Researcher: The binder covers a mostly hydrophobic helix and neighbouring loops on a Chloroflexota protein of the polyketide cyclase/dehydrase and lipid transport family.

The target sequence is MWTAEHTIVTDVSKEAIWKVWKDIENWKQWDEGLEWCRFNGEFKTGVSYTLKPKGGSEVQSTISECEPLKKFSDVTKLPLAKLEFVHELNEEKDGLHVTHRVVISGLLSFFFAQVIGKDTARNFPKTISNLIRVAKESK

The starting minibinder is NPSDLENAAFTVRFTLEDDGTITAEINIKEPNERSEKGKKHTKELVKLLEEIAKEEGMSKEELRETFRELEVFFIDLFNRQ

Predicted starting complex, target first:
């Protein structure tokens, strides 16, 4: 198992962040690696959506955990591995803590950590900053 | 999509040999920094796959399906702009 995360503190409300996170079809507004997202369902555990990464094939991901205004996770199957993204909100004394985490498990987790995980985690500061900007502009 | 595979700048094909070794055939149309990373990762992956196949007792069909998934994955990973 391999994991990495990043947290940014903001004065934006948890409701504003949650609204942007659940708006899957507009994720390309803050995640520059995405060409488009397609979602036609309820934002809840067990529901799947499709992503088109720039330059890549379509990927199906499934919501694996959903606690409104607090946390959601999604999972994607990889060859002999599993890719999980965790998204958390924690209200603290200094503001709202917005965390993105990547977790890679399975027999090829080390391989996928090298070819996906490290680059994904390196981009978390920019991705979360863009997310917060979009949340501020959507109010 | 077969035409996407044929037009890719970097492709890999895995073959299971009779002695249980795995070979990777790499085809590069336009060498660059991403394709060099792809070659390095392919060598590391072959070693891992040989160890996994031996330890987990994977069938030839399971290995070949894993190869197909990895071949598609390599196109997605190493041909992105």
């Amino acid at each position: 198992m391999w994991t990495a995360e990043h947290t940014i503190v903001t004065d934006v409300s948890k409701e504003a962040i949650w609204k942007v996170w659940k708006d899957i079809e507009n994720w390309k507004q803050w995640d520059e690696g995405l060409e488009w997202c397609r979602f036609n369902g309820e934002f809840k555990t067990g529901v799947s959506y499709t992503l088109k990464p720039k330059g890549g094939s379509e990927v199906q991901s499934t919501i694996s955990e959903c606690e409104p205004l607090k946390k959601f996770s999604d999972v994607t199957k990889l060859p002999l591995a599993k890719l999980e993204f965790v998204h958390e909100l924690n209200e603290e004394k200094d503001g709202l803590h917005v965390t993105h985490r990547v977790v890679i498990s399975g027999l090829l987790s080390f391989f996928f950590a090298q070819v996906i995980g490290k680059d994904t985690a390196r981009n978390f500061p920019k991705t979360i900053s863009n997310l917060i900007r979009v949340a501020k502009e959507s109010k | 999509n077969p035409s996407d595979l044929e037009n890719a700048a970097f492709t890999v094909r895995f073959t299971l040999e009779d002695d249980g070794t795995i070979t990777a055939e790499i085809n590069i149309k336009e060498p660059n920094e991403r394709s060099e990373k792809g070659k390095k990762h392919t060598k590391e992956l072959v070693k891992l796959l040989e160890e996994i196949a031996k330890e987990e007792g994977m069938s030839k069909e399971e290995l070949r399906e894993t190869f197909r998934e990895l071949e598609v994955f390599f196109i997605d990973l190493f041909n992105r702009q």

How do they meet?

Modeller: All structures and outcomes here are computed, with none measured at the bench. The binder's second helix lies against target L107, L108, F111 and V115. Its third runs from target P79 and L80 across F111, F112, V115 and I116 to the G55–S57 loop.

Researcher: Taking this binder as the working design, what does E56→L/F73→I/F74→D do?

Modeller: Computed binding goes down. Binder I73 keeps target F112 and picks up P79, but loses V115 and I116. Position 74 leaves target F111, and L56 only grazes L107. The pose shifts, gaining a salt bridge to target D119 but losing the hydrogen bond to S57. Shrinking one aromatic and charging another probably spoils the hydrophobic fit.

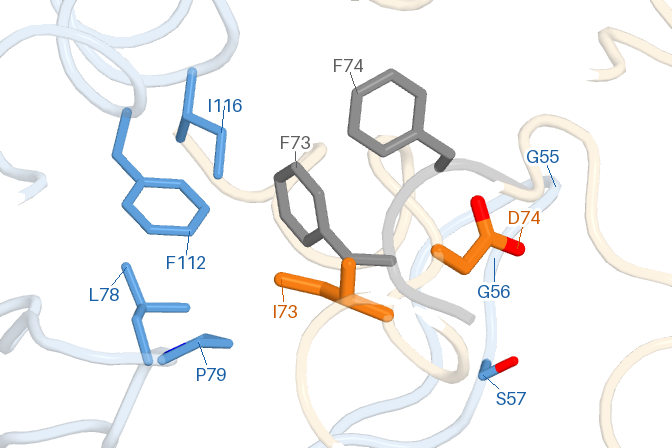
F73→I and F74→D near target G55, S57, P79 and F112, with old side chains gray, new ones orange and target residues blue. Throughout, dashed lines are the polar contacts of just the one model drawn; the text follows the consensus of the predictions, so the two can differ.

Researcher: And L49→A/E69→V/R80→L?

Modeller: The predicted effect is strongly negative. The original residues touch target L108, P79 and G55, respectively. The variant cannot be placed reliably, so no single swap can be blamed.

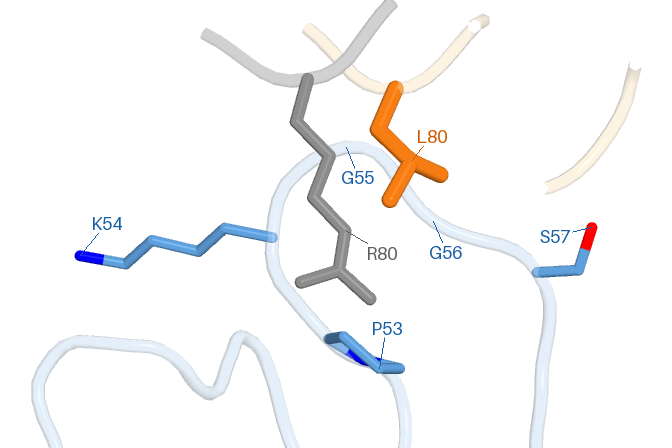
R80→L beside target K54, G55 and G56.

Researcher: What about L49→W/E56→A/V72→T?

Modeller: It is expected to be a much weaker binder, and its position is uncertain. Tryptophan may be too bulky where leucine meets target L108, while alanine shortens the side chain touching L107. Binder V72 has no stable contact to lose.

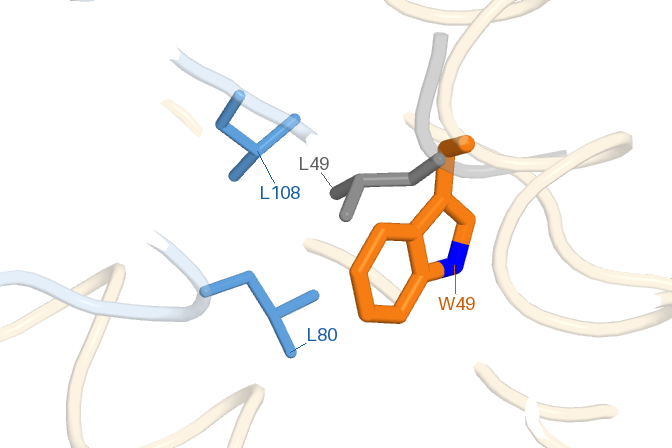
L49→W with target L80 and L108.

Researcher: How does L45→P/I52→V/L70→P fare?

Modeller: It is predicted to be severely deleterious, with no trustworthy pose. All the original side chains touch target L108. Proline lacks the backbone NH that helices need, so it plausibly disrupts both binding helices.

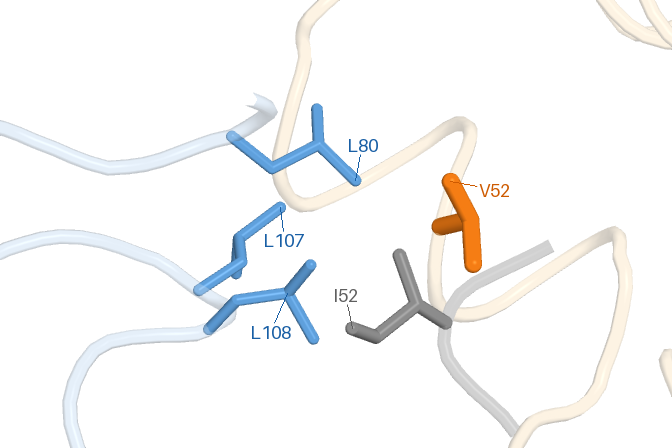
I52→V near target L80, L107 and L108, with the variant laid onto the earlier pose.

Researcher: What happens with V72→R/D76→N/L77→A?

Modeller: It is predicted to be neutral. Binder N76 keeps the hydrogen bond to target S57 and adds one to its backbone, so a charge seems unnecessary there. Binder A77 loses target V115, H41 gains F111, and R72 makes no lasting contact. Gains and losses may cancel.

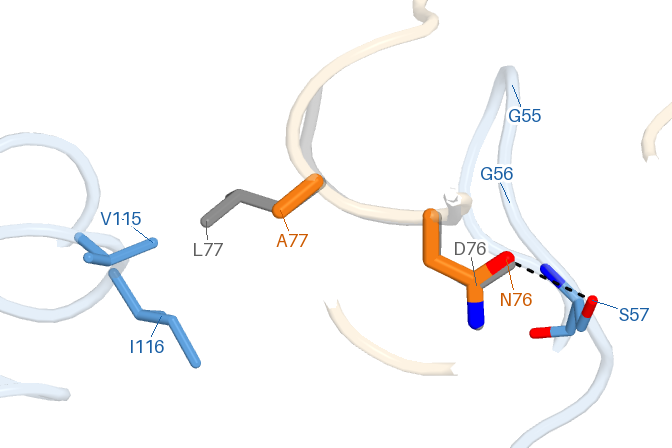
D76→N and L77→A with target S57, V115 and I116.

Researcher: What of L48→F/F73→G/R80→Q?

Modeller: The predicted effect is negative. Glycine removes the ring covering target F112, V115 and I116, and is a poor helix former. Binder F48 only brushes target L108, and Q80 leaves G55. Binder L77 and F78 take up some of the vacated surface, apparently not enough.

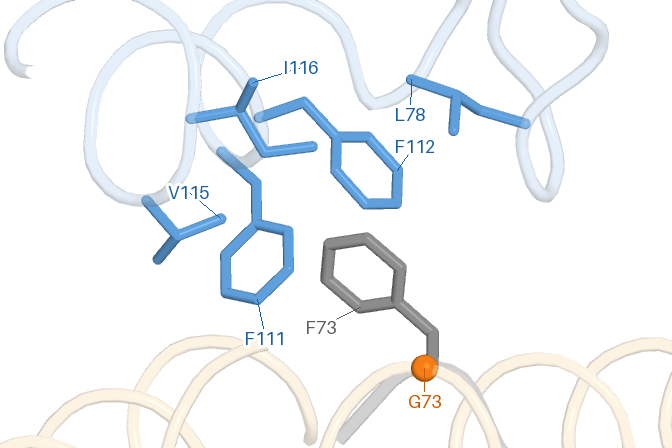
F73→G opposite target F112, V115 and I116.

Researcher: And P31→E/H41→Y/L63→V?

Modeller: Computed binding stays about level. Histidine touches only target V115, whereas the larger tyrosine also reaches F111 and Q114. Binder positions 31 and 63 stay off the interface. The contacts don't explain why the wider coverage brings no gain.

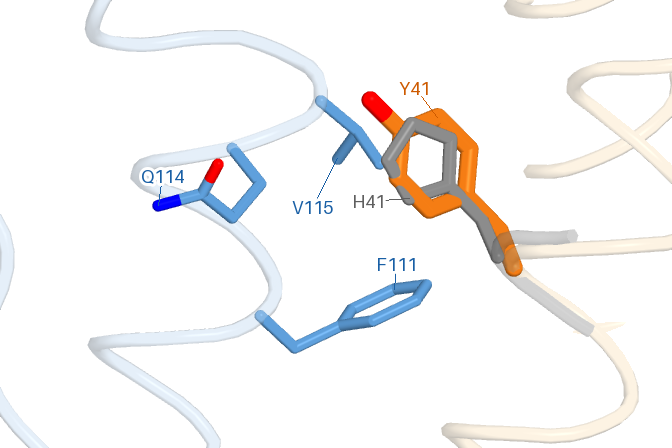
H41→Y with target F111, Q114 and V115.

Researcher: What does L45→M/L49→E/R80→E do?

Modeller: Computed binding goes down sharply, and the binder sits differently. Position 45 loses target L108 and F111, and position 49 loses L108, though binder E80 still touches G55. Burying a carboxylate against leucine is costly, which may drive the move.

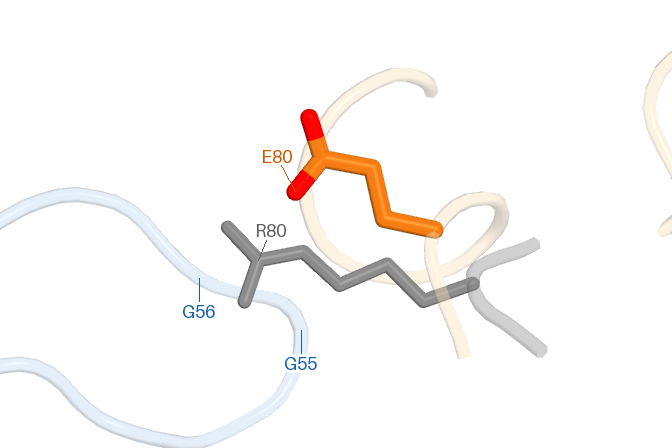
R80→E near target G55 and G56, with the old binder laid onto the new pose.

Researcher: How about I52→A/E56→D/E69→S?

Modeller: This variant is expected to be a weaker binder. Binder A52 loses target L108 and, like D56, hardly reaches L107. Binder S69 keeps target P79, and H41 gains F111. The shorter side chains probably leave the target's leucines poorly covered.

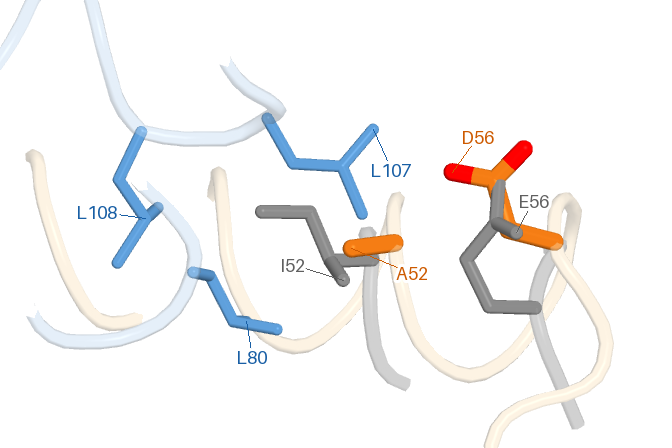
I52→A and E56→D beside target L107 and L108.

Researcher: And I52→F/D76→N/R80→H?

Modeller: It is predicted to be deleterious. Binder F52 retains target L107 and L108, N76 retains S57, and H80 adds a backbone hydrogen bond with G55 and contact with G56. The contacts offer no explanation for the decline.

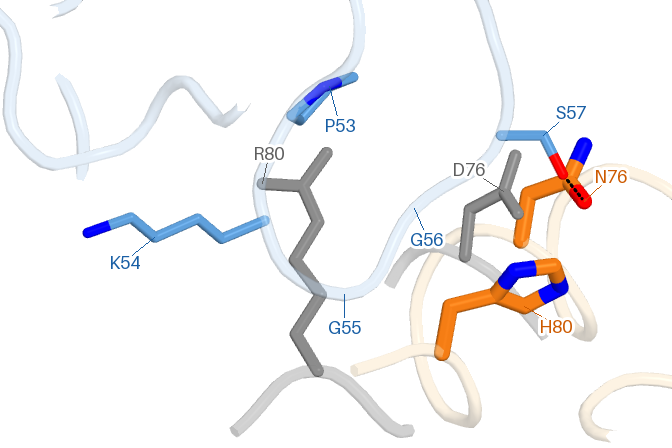
D76→N and R80→H along target G55, G56 and S57.

Researcher: What comes of H41→Y/L49→M/L77→K?

Modeller: The predicted effect is positive, and this becomes the working design. Binder Y41 again spans target F111, Q114 and V115. Flexible M49 keeps target L108 and extends to L80. Binder K77 still lies against target V115 and now hydrogen-bonds to its backbone, as suits a greasy chain with a polar tip. Tyrosine appears in a neutral variant too, so the other swaps may matter, but none is isolated.

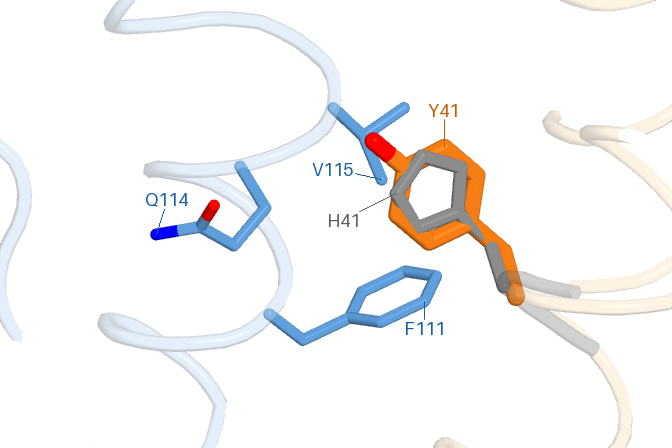
H41→Y against target F111, Q114 and V115.

Researcher: From there, what does E56→A/E69→T/K77→R do?

Modeller: It is expected to be a far weaker binder. Position 56 loses target L107, and binder R77 loses both packing and hydrogen bonding at V115. Binder T69 keeps target P79 but cannot form the salt bridge that E69 makes with the target's own K77 in the working design. The pose shifts, bringing binder K37 to target D119 but also near the like-charged R122.

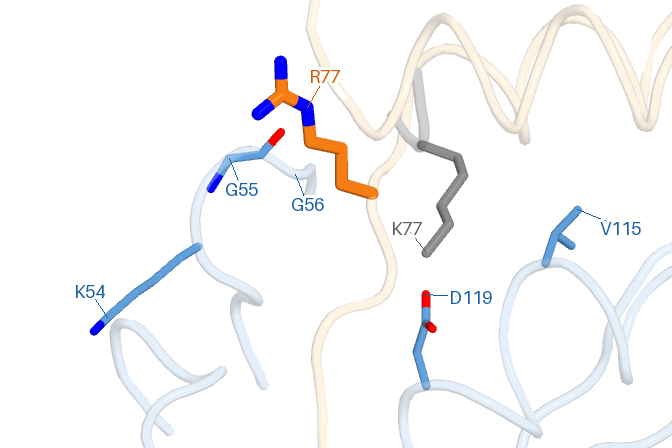
K77→R near target G55, V115 and D119.

Researcher: And E36→R/E44→M/Q81→D?

Modeller: Computed binding goes up, making this the working design. Binder E44 has no consistent contact, but methionine lies against target F110, F111 and Q114, and binder F73 gains F111. Positions 36 and 81 stay clear of the target. The likeliest contributor is methionine, whose pliable nonpolar chain suits aromatic rings, though the swaps come together.

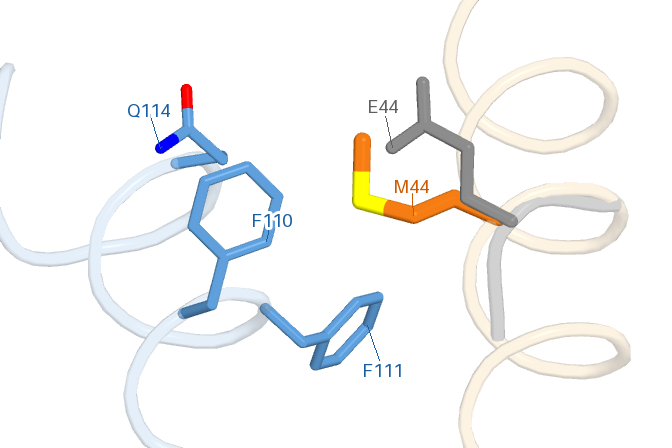
E44→M with target F110, F111 and Q114.

Researcher: What about K39→A/K60→P/I75→Y?

Modeller: The predicted effect is neutral. None of these binder positions holds a target contact before or after. This proline may be tolerated because it sits near the start of its helix.

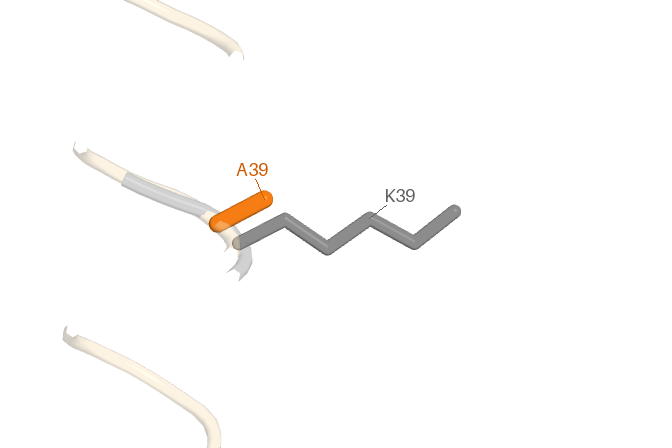
K39→A, with no target residue close enough to draw.

Researcher: How does E56→M/F73→G/K77→R fare?

Modeller: It is predicted to be strongly deleterious, and no dependable pose emerges. It removes the ring spanning target F111, F112, V115 and I116 while altering the partners of L107 and the V115 backbone. The combination probably undermines the third helix's hold.

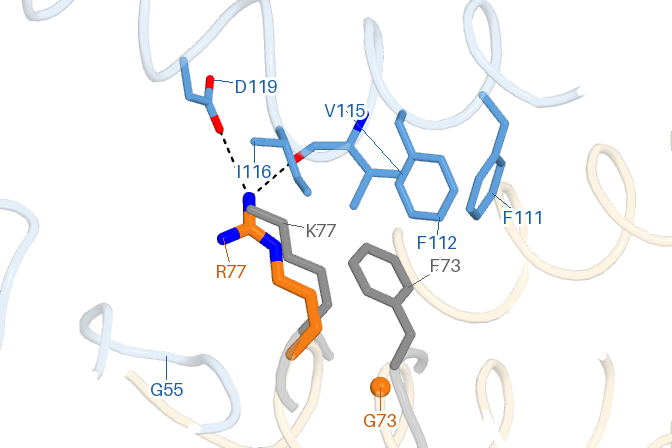
K77→R and F73→G near target F111, F112, V115 and I116.

Researcher: And Y41→N/F78→V/R80→Q?

Modeller: Computed binding goes down. Binder N41 keeps only target V115, which V78 no longer reaches. Binder Q80 trades arginine's hydrogen bond to the target K54 backbone for a backbone bond with G55 and contact with G56. Lost aromatic coverage is a plausible cause.

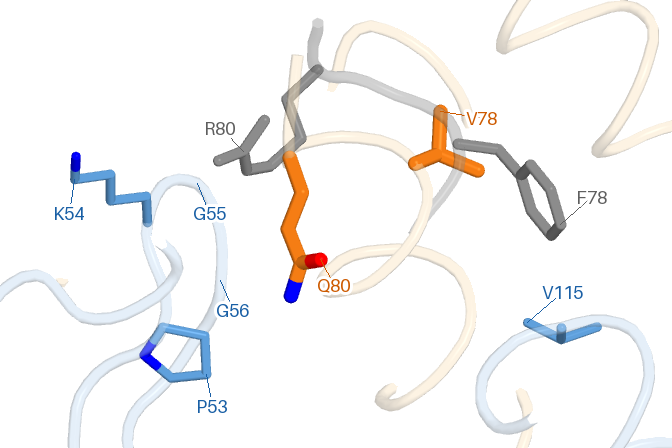
R80→Q and F78→V with target K54, G55, G56 and V115.

Researcher: Which design is best overall, and what does this target want?

Modeller: The best carries H41→Y/L49→M/L77→K and E36→R/E44→M/Q81→D. It has a confidently modelled interface and is expected to be a stronger binder than the start.

Its sequence is NPSDLENAAFTVRFTLEDDGTITAEINIKEPNERSRKGKKYTKMLVKLMEEIAKEEGMSKEELRETFRELEVFFIDKFNRD

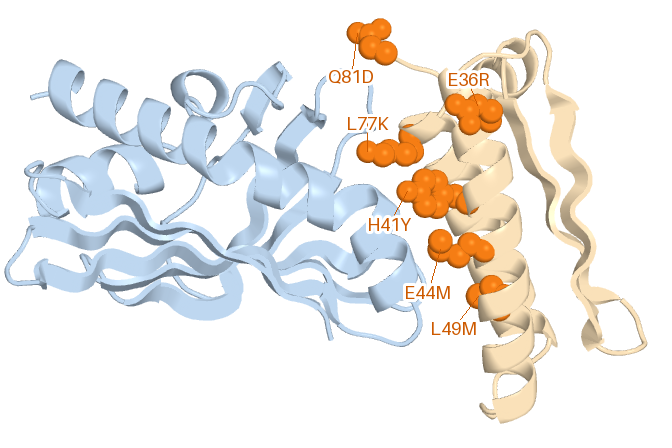
The final complex, with the target pale blue, the binder pale orange and changed side chains as orange spheres.

Modeller: The predictions favor broad hydrophobic coverage. Binder L45, L48, M49, I52 and L70 surround target L108, with M49, M58 and T66 on L80. Aromatics at binder 41, 73, 74 and 78, plus methionine at 44, cover the target helix from F110 to I116.

At the edges, they favor lysine at binder 77 for the target V115 backbone, aspartate or perhaps asparagine at 76 for S57, and retaining binder E56, E69 and R80. They disfavor prolines within the binding helices, acids at 49 or 74, smaller residues at 52 or 73, extra bulk at 48 or 52, alanine or tryptophan at 49, and arginine at 77. Every variant combines swaps, so each preference remains an inference.